# Substitutions in a nanobody against a rosid DUF4219 protein

The target is a DUF4219 domain-containing protein from rosids, possibly a single domain of it: MAPPAFDGENYQVWAVRMRTYLESCDFWEAVEQDYEVAPLPDNPTINQIKFHKERTTRKAKAKSCLYAVVSPAIFSRIMACESAKAIWDFLKAEYQGDERIRSMKGLNLIIEFERLQMKESETIKEYSDKLISIAN

The starting nanobody, numbered sequentially along its chain: QVQLAETGGGLVQPGGARTLSCAASESVSSMYAMGWYRQAPGKPRELVAEIYSNGDTYYGDSLKGRFTISRDNAANTVNLQMNNLAPEDTALYYCNALLWRGGTSPQYWGQGTQVTVSS

The two are predicted to dock like this:
């Protein structure tokens, strides 16, 4: 079973699929909460050692999983993150809002371009009308 | 220093039920983990149940869903409900507490309470 790859596109779809994958592997708690793991006591029981190792390993595996699914370009931006939660929060901040903002910026630029084209067209017409009136 | 006192042990008939309680000298709500371990003669101590500060519970593999651990903050106890007891459950049951303070996790054990299941 392979986790879904992320190349920076379709964040909302990817995030739902990735969270589902992380839940199926029992990694989601480590991503969502970045829980702390208490140090082992003196003379720990076998079960205490097992629990400590499992919780610590789960945090490492969650981080490794997120590193493995992102494109090389995205990896270079997250490689300094110290936890799976830091990676997840970074991707959410960078790609969830950016898609909406990019779409609004594109619309604003199109609207401004069309407004400028109308203004230019009217200016040319006014100039042409003036030239015609002078020739007569 | 935390002190733990177990109660509720004794003789029980097969198929019976019993509740063990562990009273603590400090607030049970402040513990990182509390739990029950048991040791039968000639056998190693084994996990019965643990409850962690986040509410997660863990049970030993041999219990077949018959045991339930719970925290009672009002009584300041951690309780073990044992159902459908069998002779194999005969053991000394110990309360355990793990406190997390200042980068260390001091561990405390009670003296234990005997549960004997006889036909």
């Amino acid at each position: 079973m392979a986790p879904p790859a992320f190349d920076g596109e379709n964040y909302q779809v990817w995030a739902v699929r990735m969270r589902t994958y992380l839940e199926s592997c029992d990694f989601w708690e480590a991503v969502e909460q970045d829980y702390e793991v208490a140090p082992l006591p003196d003379n720990p029981t076998i079960n205490q050692i097992k629990f400590h190792k499992e919780r610590t390993t789960r945090k490492a595996k969650a981080k490794s999983c997120l590193y493995a699914v992102v494109s090389p370009a995205i990896f270079s931006r997250i490689m300094a993150c110290e936890s799976a939660k830091a990676i997840w929060d970074f991707l959410k901040a960078e790609y969830q809002g950016d898609e909406r903002i990019r779409s609004m910026k594109g619309l604003n630029l199109i609207i401004e371009f069309e407004r400028l084209q109308m203004k230019e067209s009217e200016t040319i017409k006014e100039y042409s009308d003036k030239l015609i009136s002078i020739a007569n | 220093q935390v002190q733990l006192a177990e109660t509720g042990g004794g003789l029980v008939q097969p198929g019976g039920a019993r509740t063990l309680s562990c009273a603590a000298s400090e607030s049970v709500s402040s513990m990182y983990a509390m739990g029950w371990y048991r040791q039968a003669p000639g056998k190693p101590r084994e996990l019965v149940a643990e409850i962690y500060s986040n509410g997660d519970t863990y049970y030993g593999d041999s219990l077949k869903g018959r045991f339930t651990i719970s925290r009672d903050n009002a009584a300041n106890t951690v309780n073990l409900q044992m159902n459908n007891l069998a002779p194999e459950d005969t053991a000394l049951y110990y309360c355990n507490a793990l406190l997390w303070r200042g980068g260390t996790s001091p561990q405390y054990w009670g003296q234990g309470t005997q549960v004997t299941v006889s036909s």

All structures and binding effects here are computational predictions, not experimental measurements.

## Trial 1: Valine at 32, tyrosine at 104

Valine in place of Tyr32 in the binder's CDR1, with tyrosine in place of Thr104 in CDR3, is predicted to be deleterious. Tyr32 rests against target Ala38 and hydrogen-bonds to its backbone, whereas valine, short and without a hydroxyl, only grazes it. Position 104 stays peripheral. Binder Tyr52 gains contacts, but framework Tyr37 and Leu47 lose theirs. The starting design remains the parent, the best design so far.

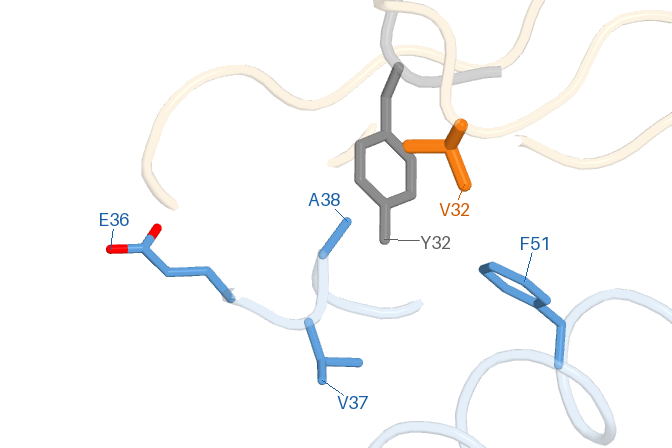
Valine in place of Tyr32 near target Ala38 and Phe51, with old side chains gray, new ones orange and target residues blue. In every panel, a dashed line is a polar contact in that particular model; the description keeps to bonds found in a majority of the models.

## Trial 2: Methionine at 105

With methionine in place of Ser105 in CDR3, predicted affinity is much lower. Serine lies against target Pro39 and hydrogen-bonds to its backbone. Methionine cannot make that side-chain bond, which may matter in this parent, but the variant has no reliable pose to inspect.

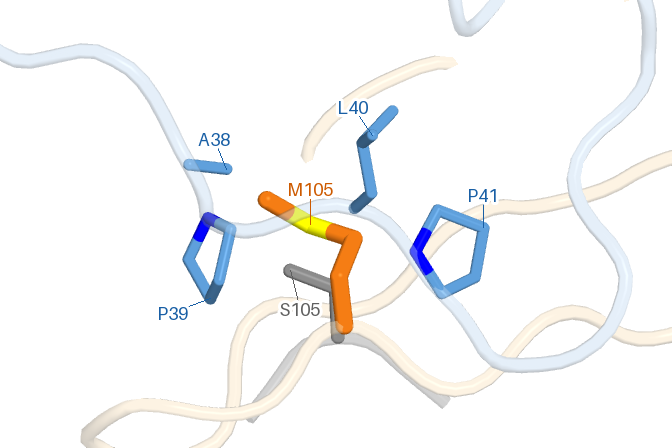
Methionine in place of Ser105, overlaid on the parent's pose beside target Ala38 to Pro41.

## Trial 3: Tyrosine at 104, isoleucine at 105

Tyrosine in place of Thr104, together with isoleucine in place of Ser105, is predicted to be strongly deleterious. Isoleucine removes the hydroxyl that bonds to target Pro39, and both new residues add bulk to CDR3. No dependable complex emerges, and the two effects cannot be separated.

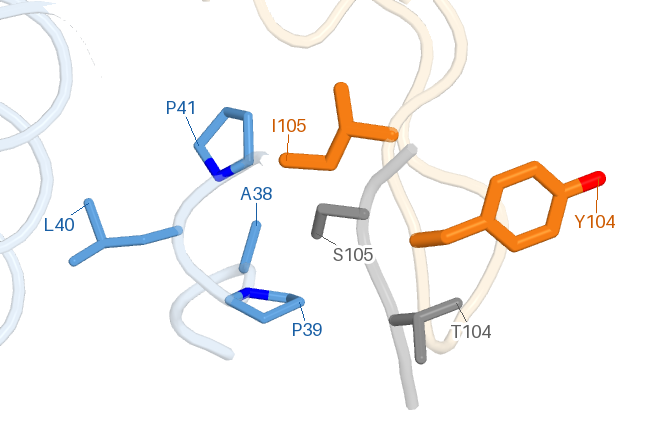
Tyrosine at 104 and isoleucine at 105 near target Ala38 to Pro41.

## Trial 4: Glutamine at 32

Glutamine in place of Tyr32 gives much lower predicted affinity. Glutamine can donate hydrogen bonds, yet the variant finds no convincing placement on the target. Polarity alone therefore seems insufficient: tyrosine's rigid ring probably both covers target Ala38 and positions the hydroxyl at its backbone.

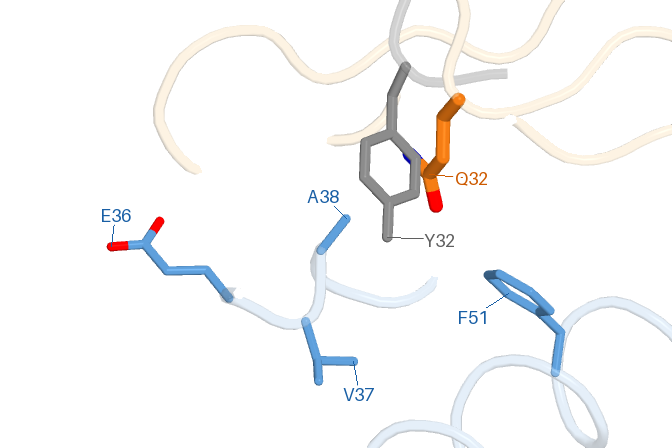
Glutamine in place of Tyr32 near target Glu36, Val37, Ala38 and Phe51.

## Trial 5: Proline at 58, arginine at 103

Proline in place of Tyr58 in CDR2, combined with arginine in place of Gly103 in CDR3, is predicted to be beneficial. Tyr58 lies against Phe51 on a target helix, while proline merely brushes target Asn47. Its neighbours make new contacts: binder Asp56 meets Phe51, Tyr52 hydrogen-bonds to Asn47, and Asn54 reaches target Arg55. Position 103 hardly meets the target before or after.

Removing the ring may let CDR2 settle differently against the helix, although neither substitution is tested alone. Both are carried into the new parent.

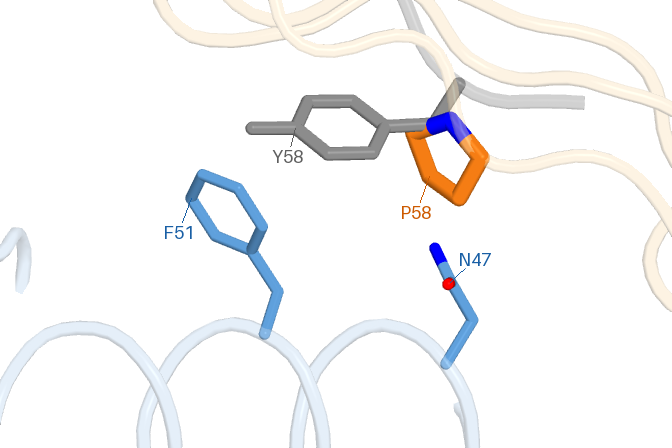
Proline in place of Tyr58 beside target Asn47 and Phe51.

## Trial 6: Methionine at 98, isoleucine at 105

Predicted affinity is much lower with methionine in place of Leu98 and isoleucine in place of Ser105. In the parent, these CDR3 residues both touch target Pro41, with Leu98 also meeting Gln48 and Ser105 bonding to Pro39. Reshaping both may spoil the fit around this loop, though the pose is too uncertain to tell.

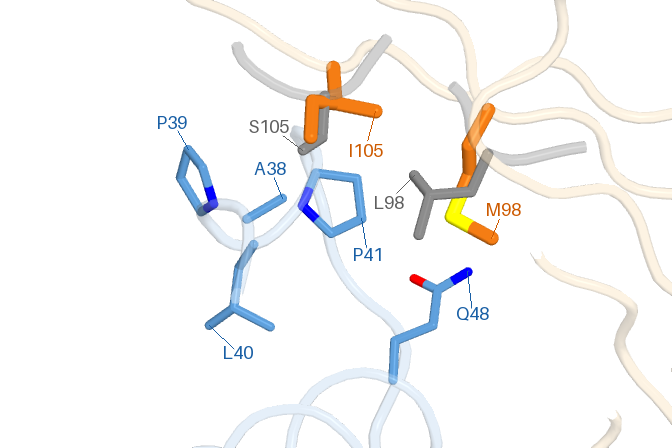
Methionine at 98 and isoleucine at 105 near target Pro39, Pro41 and Gln48.

## Trial 7: Lysine at 58, tyrosine at 100

The pairing of lysine in place of Pro58 and tyrosine in place of Trp100 is predicted to be strongly deleterious. Trp100, in CDR3, spreads across the target loop from Glu36 to Pro39. Tyrosine offers a smaller ring, while lysine removes proline's backbone constraint from CDR2. Either could explain why no trustworthy pose results.

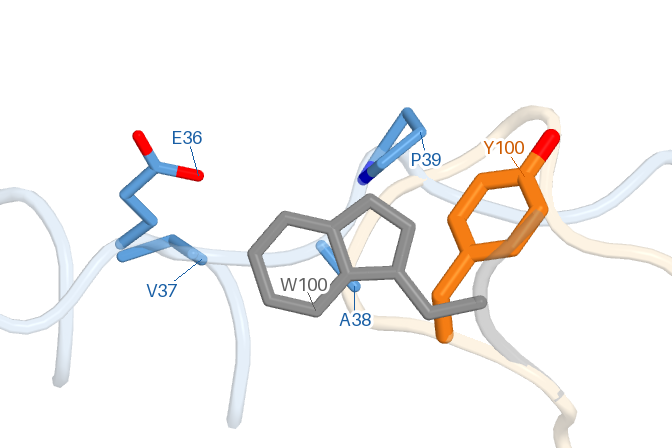
Tyrosine in place of Trp100, overlaid on the parent's pose beside target Glu36 to Pro39.

## Trial 8: Methionine at 105

Methionine in place of Ser105, now alongside Pro58 and Arg103, gives higher predicted affinity. It gives up serine's hydrogen bond but keeps contact with target Pro39 and Pro41, whose nonpolar rings plausibly suit a flexible hydrophobic chain.

The same substitution is strongly deleterious in the predictions for trial 2, so its value depends on the rest of the binder. The contacts do not reveal why. Met105 joins the parent.

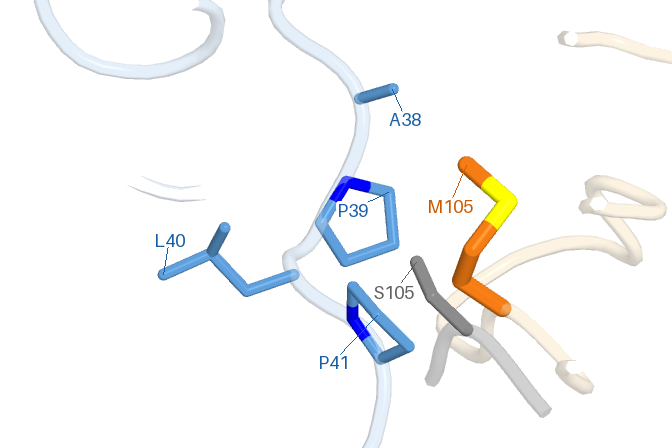
Methionine in place of Ser105 beside target Ala38 to Pro41.

## Trial 9: Tyrosine at 56, lysine at 100

Tyrosine in place of Asp56 in CDR2, with lysine in place of Trp100, is predicted to be highly deleterious. Asp56 touches target Phe51 and forms a salt bridge with target Arg58. Tyrosine instead hydrogen-bonds to target Glu29 and Arg55 and leans on Tyr35, while lysine finds no lasting partner.

The binder shifts, and its framework loses contact with target Thr45 and Asn47. The new hydrogen bonds apparently cannot compensate for the original arrangement.

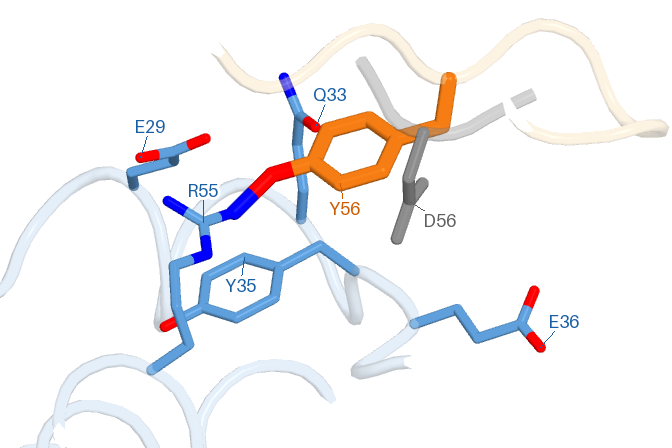
Tyrosine in place of Asp56 near target Glu29, Tyr35 and Arg55, with the parent overlaid on the new pose.

## Trial 10: Valine at 98

Valine in place of Leu98 is predicted to be neutral. The shorter chain leaves target Pro41 and scarcely reaches Gln48, and binder Asn96 loses its hydrogen bond to Gln48. Meanwhile Met105 gains contact with target Ala38 and Leu40, perhaps offsetting these losses. The parent keeps leucine.

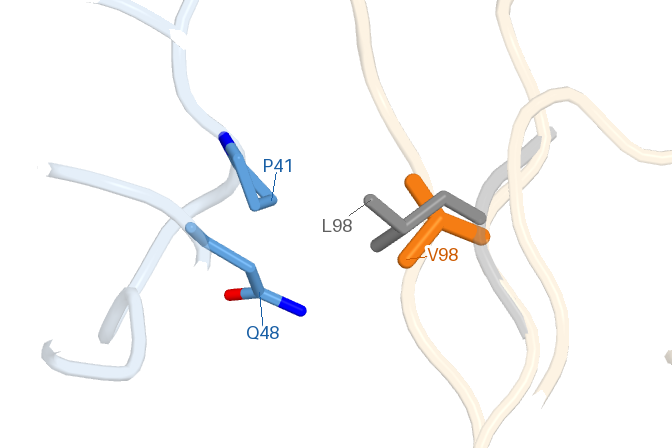
Valine in place of Leu98 near target Pro41 and Gln48.

## Trial 11: Isoleucine at 52, tyrosine at 98

With isoleucine in place of Tyr52 in CDR2 and tyrosine in place of Leu98, predicted affinity is far lower. Isoleucine lacks both the hydroxyl that bonds to target Asn47 and the ring that meets Phe51. Tyrosine at 98 may also crowd target Pro41 and Gln48. Without a credible pose, both explanations are tentative.

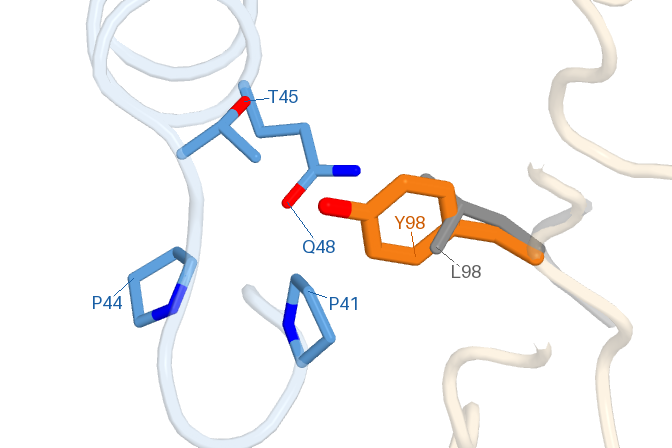
Tyrosine in place of Leu98, overlaid on the parent's pose near target Pro41, Thr45 and Gln48.

## Trial 12: Glycine at 105

Glycine in place of Met105 is predicted to be deleterious. With no side chain, it keeps only faint contact with target Pro39 and Pro41, and the salt bridge from binder Asp56 to target Arg58 also disappears. This supports the inference that, in this parent, covering the prolines helps seat the binder.

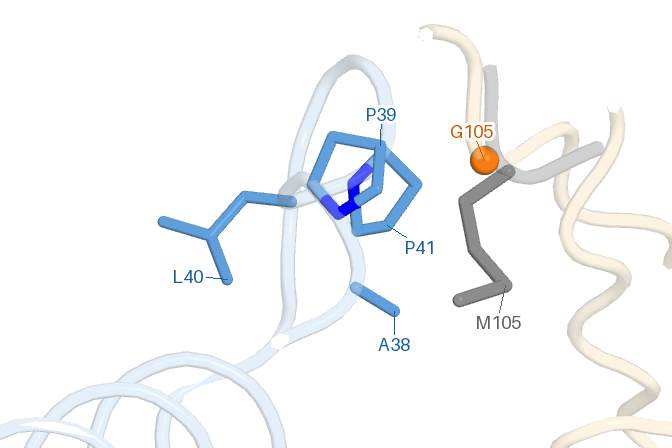
Glycine in place of Met105 beside target Ala38 to Pro41.

## Trial 13: Arginine at 104

Predicted affinity is essentially unchanged by arginine in place of Thr104. Both residues only skim target Pro39, so the added length and charge probably have little to act on. Threonine stays.

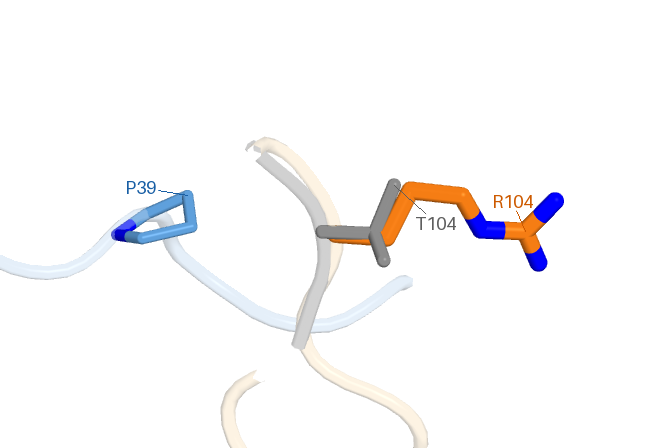
Arginine in place of Thr104 near target Pro39.

## Trial 14: Phenylalanine at 52, lysine at 100

Phenylalanine in place of Tyr52, plus lysine in place of Trp100, gives much lower predicted affinity. Phenylalanine keeps contact with target Phe51 but cannot hydrogen-bond to Asn47. Lysine forms a salt bridge with target Glu36 but gives up tryptophan's broad coverage of the loop. Binder Asn54 and Asp56 also lose contacts. An exposed ion pair competes with water, and here it seems a poor return for the combined losses.

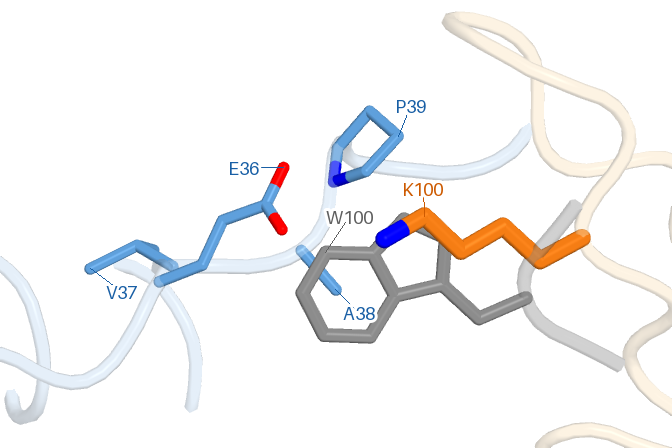
Lysine in place of Trp100 beside target Glu36 to Pro39.

## Trial 15: Valine at 32, leucine at 52

Valine in place of Tyr32 and leucine in place of Tyr52 are together predicted to be strongly deleterious. The parent's tyrosines engage target Ala38 on the loop and Asn47 and Phe51 on the helix. Smaller aliphatic chains may weaken both footholds, and the variant cannot be placed reliably.

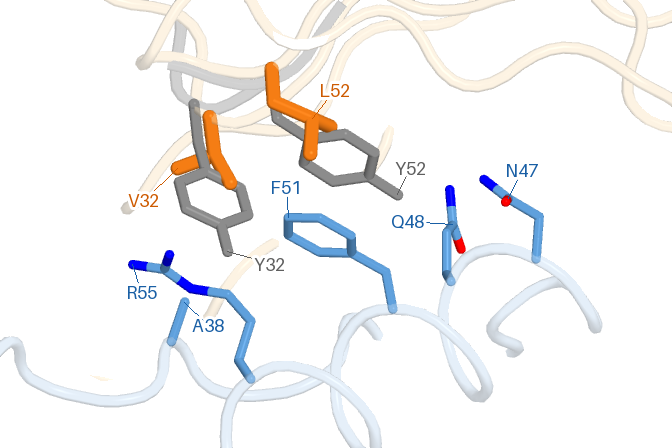
Valine at 32 and leucine at 52, overlaid on the parent's pose near target Ala38, Asn47 and Phe51.

## Trial 16: Tyrosine at 56, histidine at 96

Predicted affinity is far lower for tyrosine in place of Asp56 with histidine in place of Asn96 in CDR3. Tyrosine still meets target Phe51 and hydrogen-bonds to Asn47, but forfeits the salt bridge with target Arg58. Histidine fails to reproduce asparagine's bond to target Gln48. Binder Tyr37, Tyr52 and Asn54 lose hydrogen bonds too, suggesting that the pair disturbs the wider polar network.

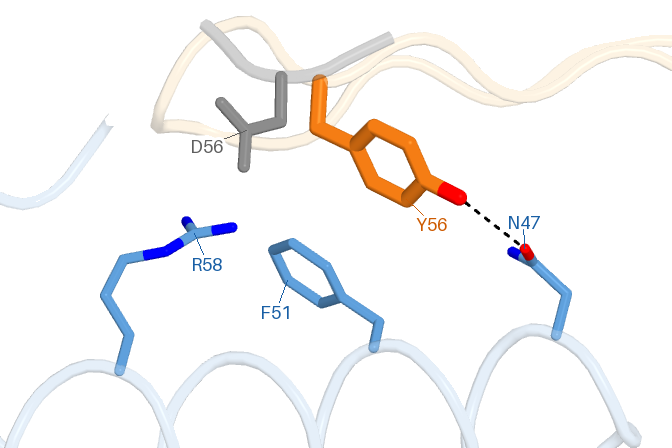
Tyrosine in place of Asp56 near target Asn47, Phe51 and Arg58.

## Trial 17: Lysine at 103

Lysine in place of Arg103 is predicted to be neutral. Both are positively charged and make only marginal contact with target Pro39, so arginine's particular shape seems unimportant. The parent is retained.

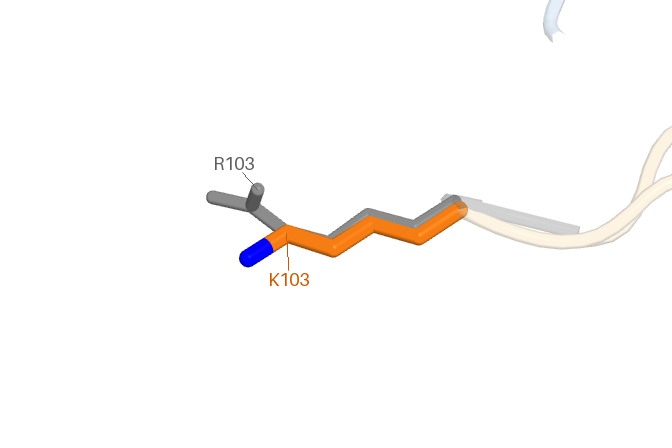
Lysine in place of Arg103, with no target residue close enough to draw.

## The final design and what the target wants

The best design comes from trial 8 and carries Pro58, Arg103 and Met105. Its modelled interface is confident, and its predicted affinity is much higher than that of the starting design.

Final sequence: QVQLAETGGGLVQPGGARTLSCAASESVSSMYAMGWYRQAPGKPRELVAEIYSNGDTPYGDSLKGRFTISRDNAANTVNLQMNNLAPEDTALYYCNALLWRGRTMPQYWGQGTQVTVSS

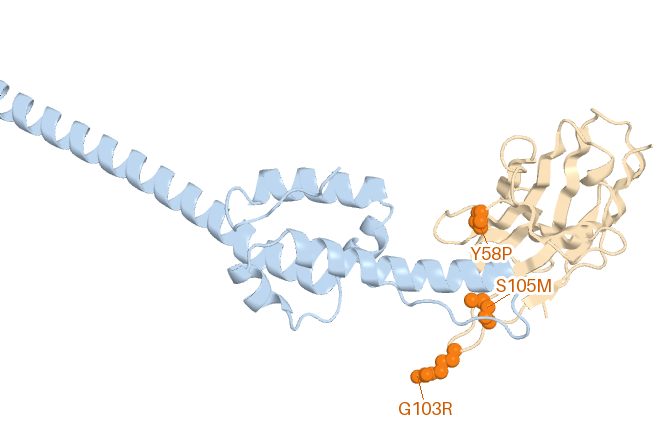
The final complex, with the target pale blue, the binder pale orange and side chains that differ from the start as orange spheres.

Along the target loop from Glu36 to Pro41, the predictions favor aromatic and nonpolar coverage: binder Tyr32 on Ala38, Trp100 across Glu36, Ala38 and Pro39, and Met105 on the prolines. Methionine is favored only with Pro58 and Arg103 present. Position 98 accepts leucine or valine, while peripheral 103 and 104 tolerate the basic residues tried.

On the target's helices, the predictions favor well-placed polar groups. Binder Tyr52 bonds to Asn47 while covering Phe51, Asn54 bonds to Glu29, Asp56 pairs with target Arg58, and Asn96 and Gln107 bond to Gln48. Framework Tyr37, Leu47 and Trp109, never varied, complete the interface at target Thr45 and Asn47.

The predictions argue against replacing binder Tyr32 or reducing Met105 to glycine. They also disfavor every variant that alters Tyr52, Asp56, Asn96 or Trp100, or puts isoleucine at 105, although those substitutions come only in pairs and their individual costs remain uncertain.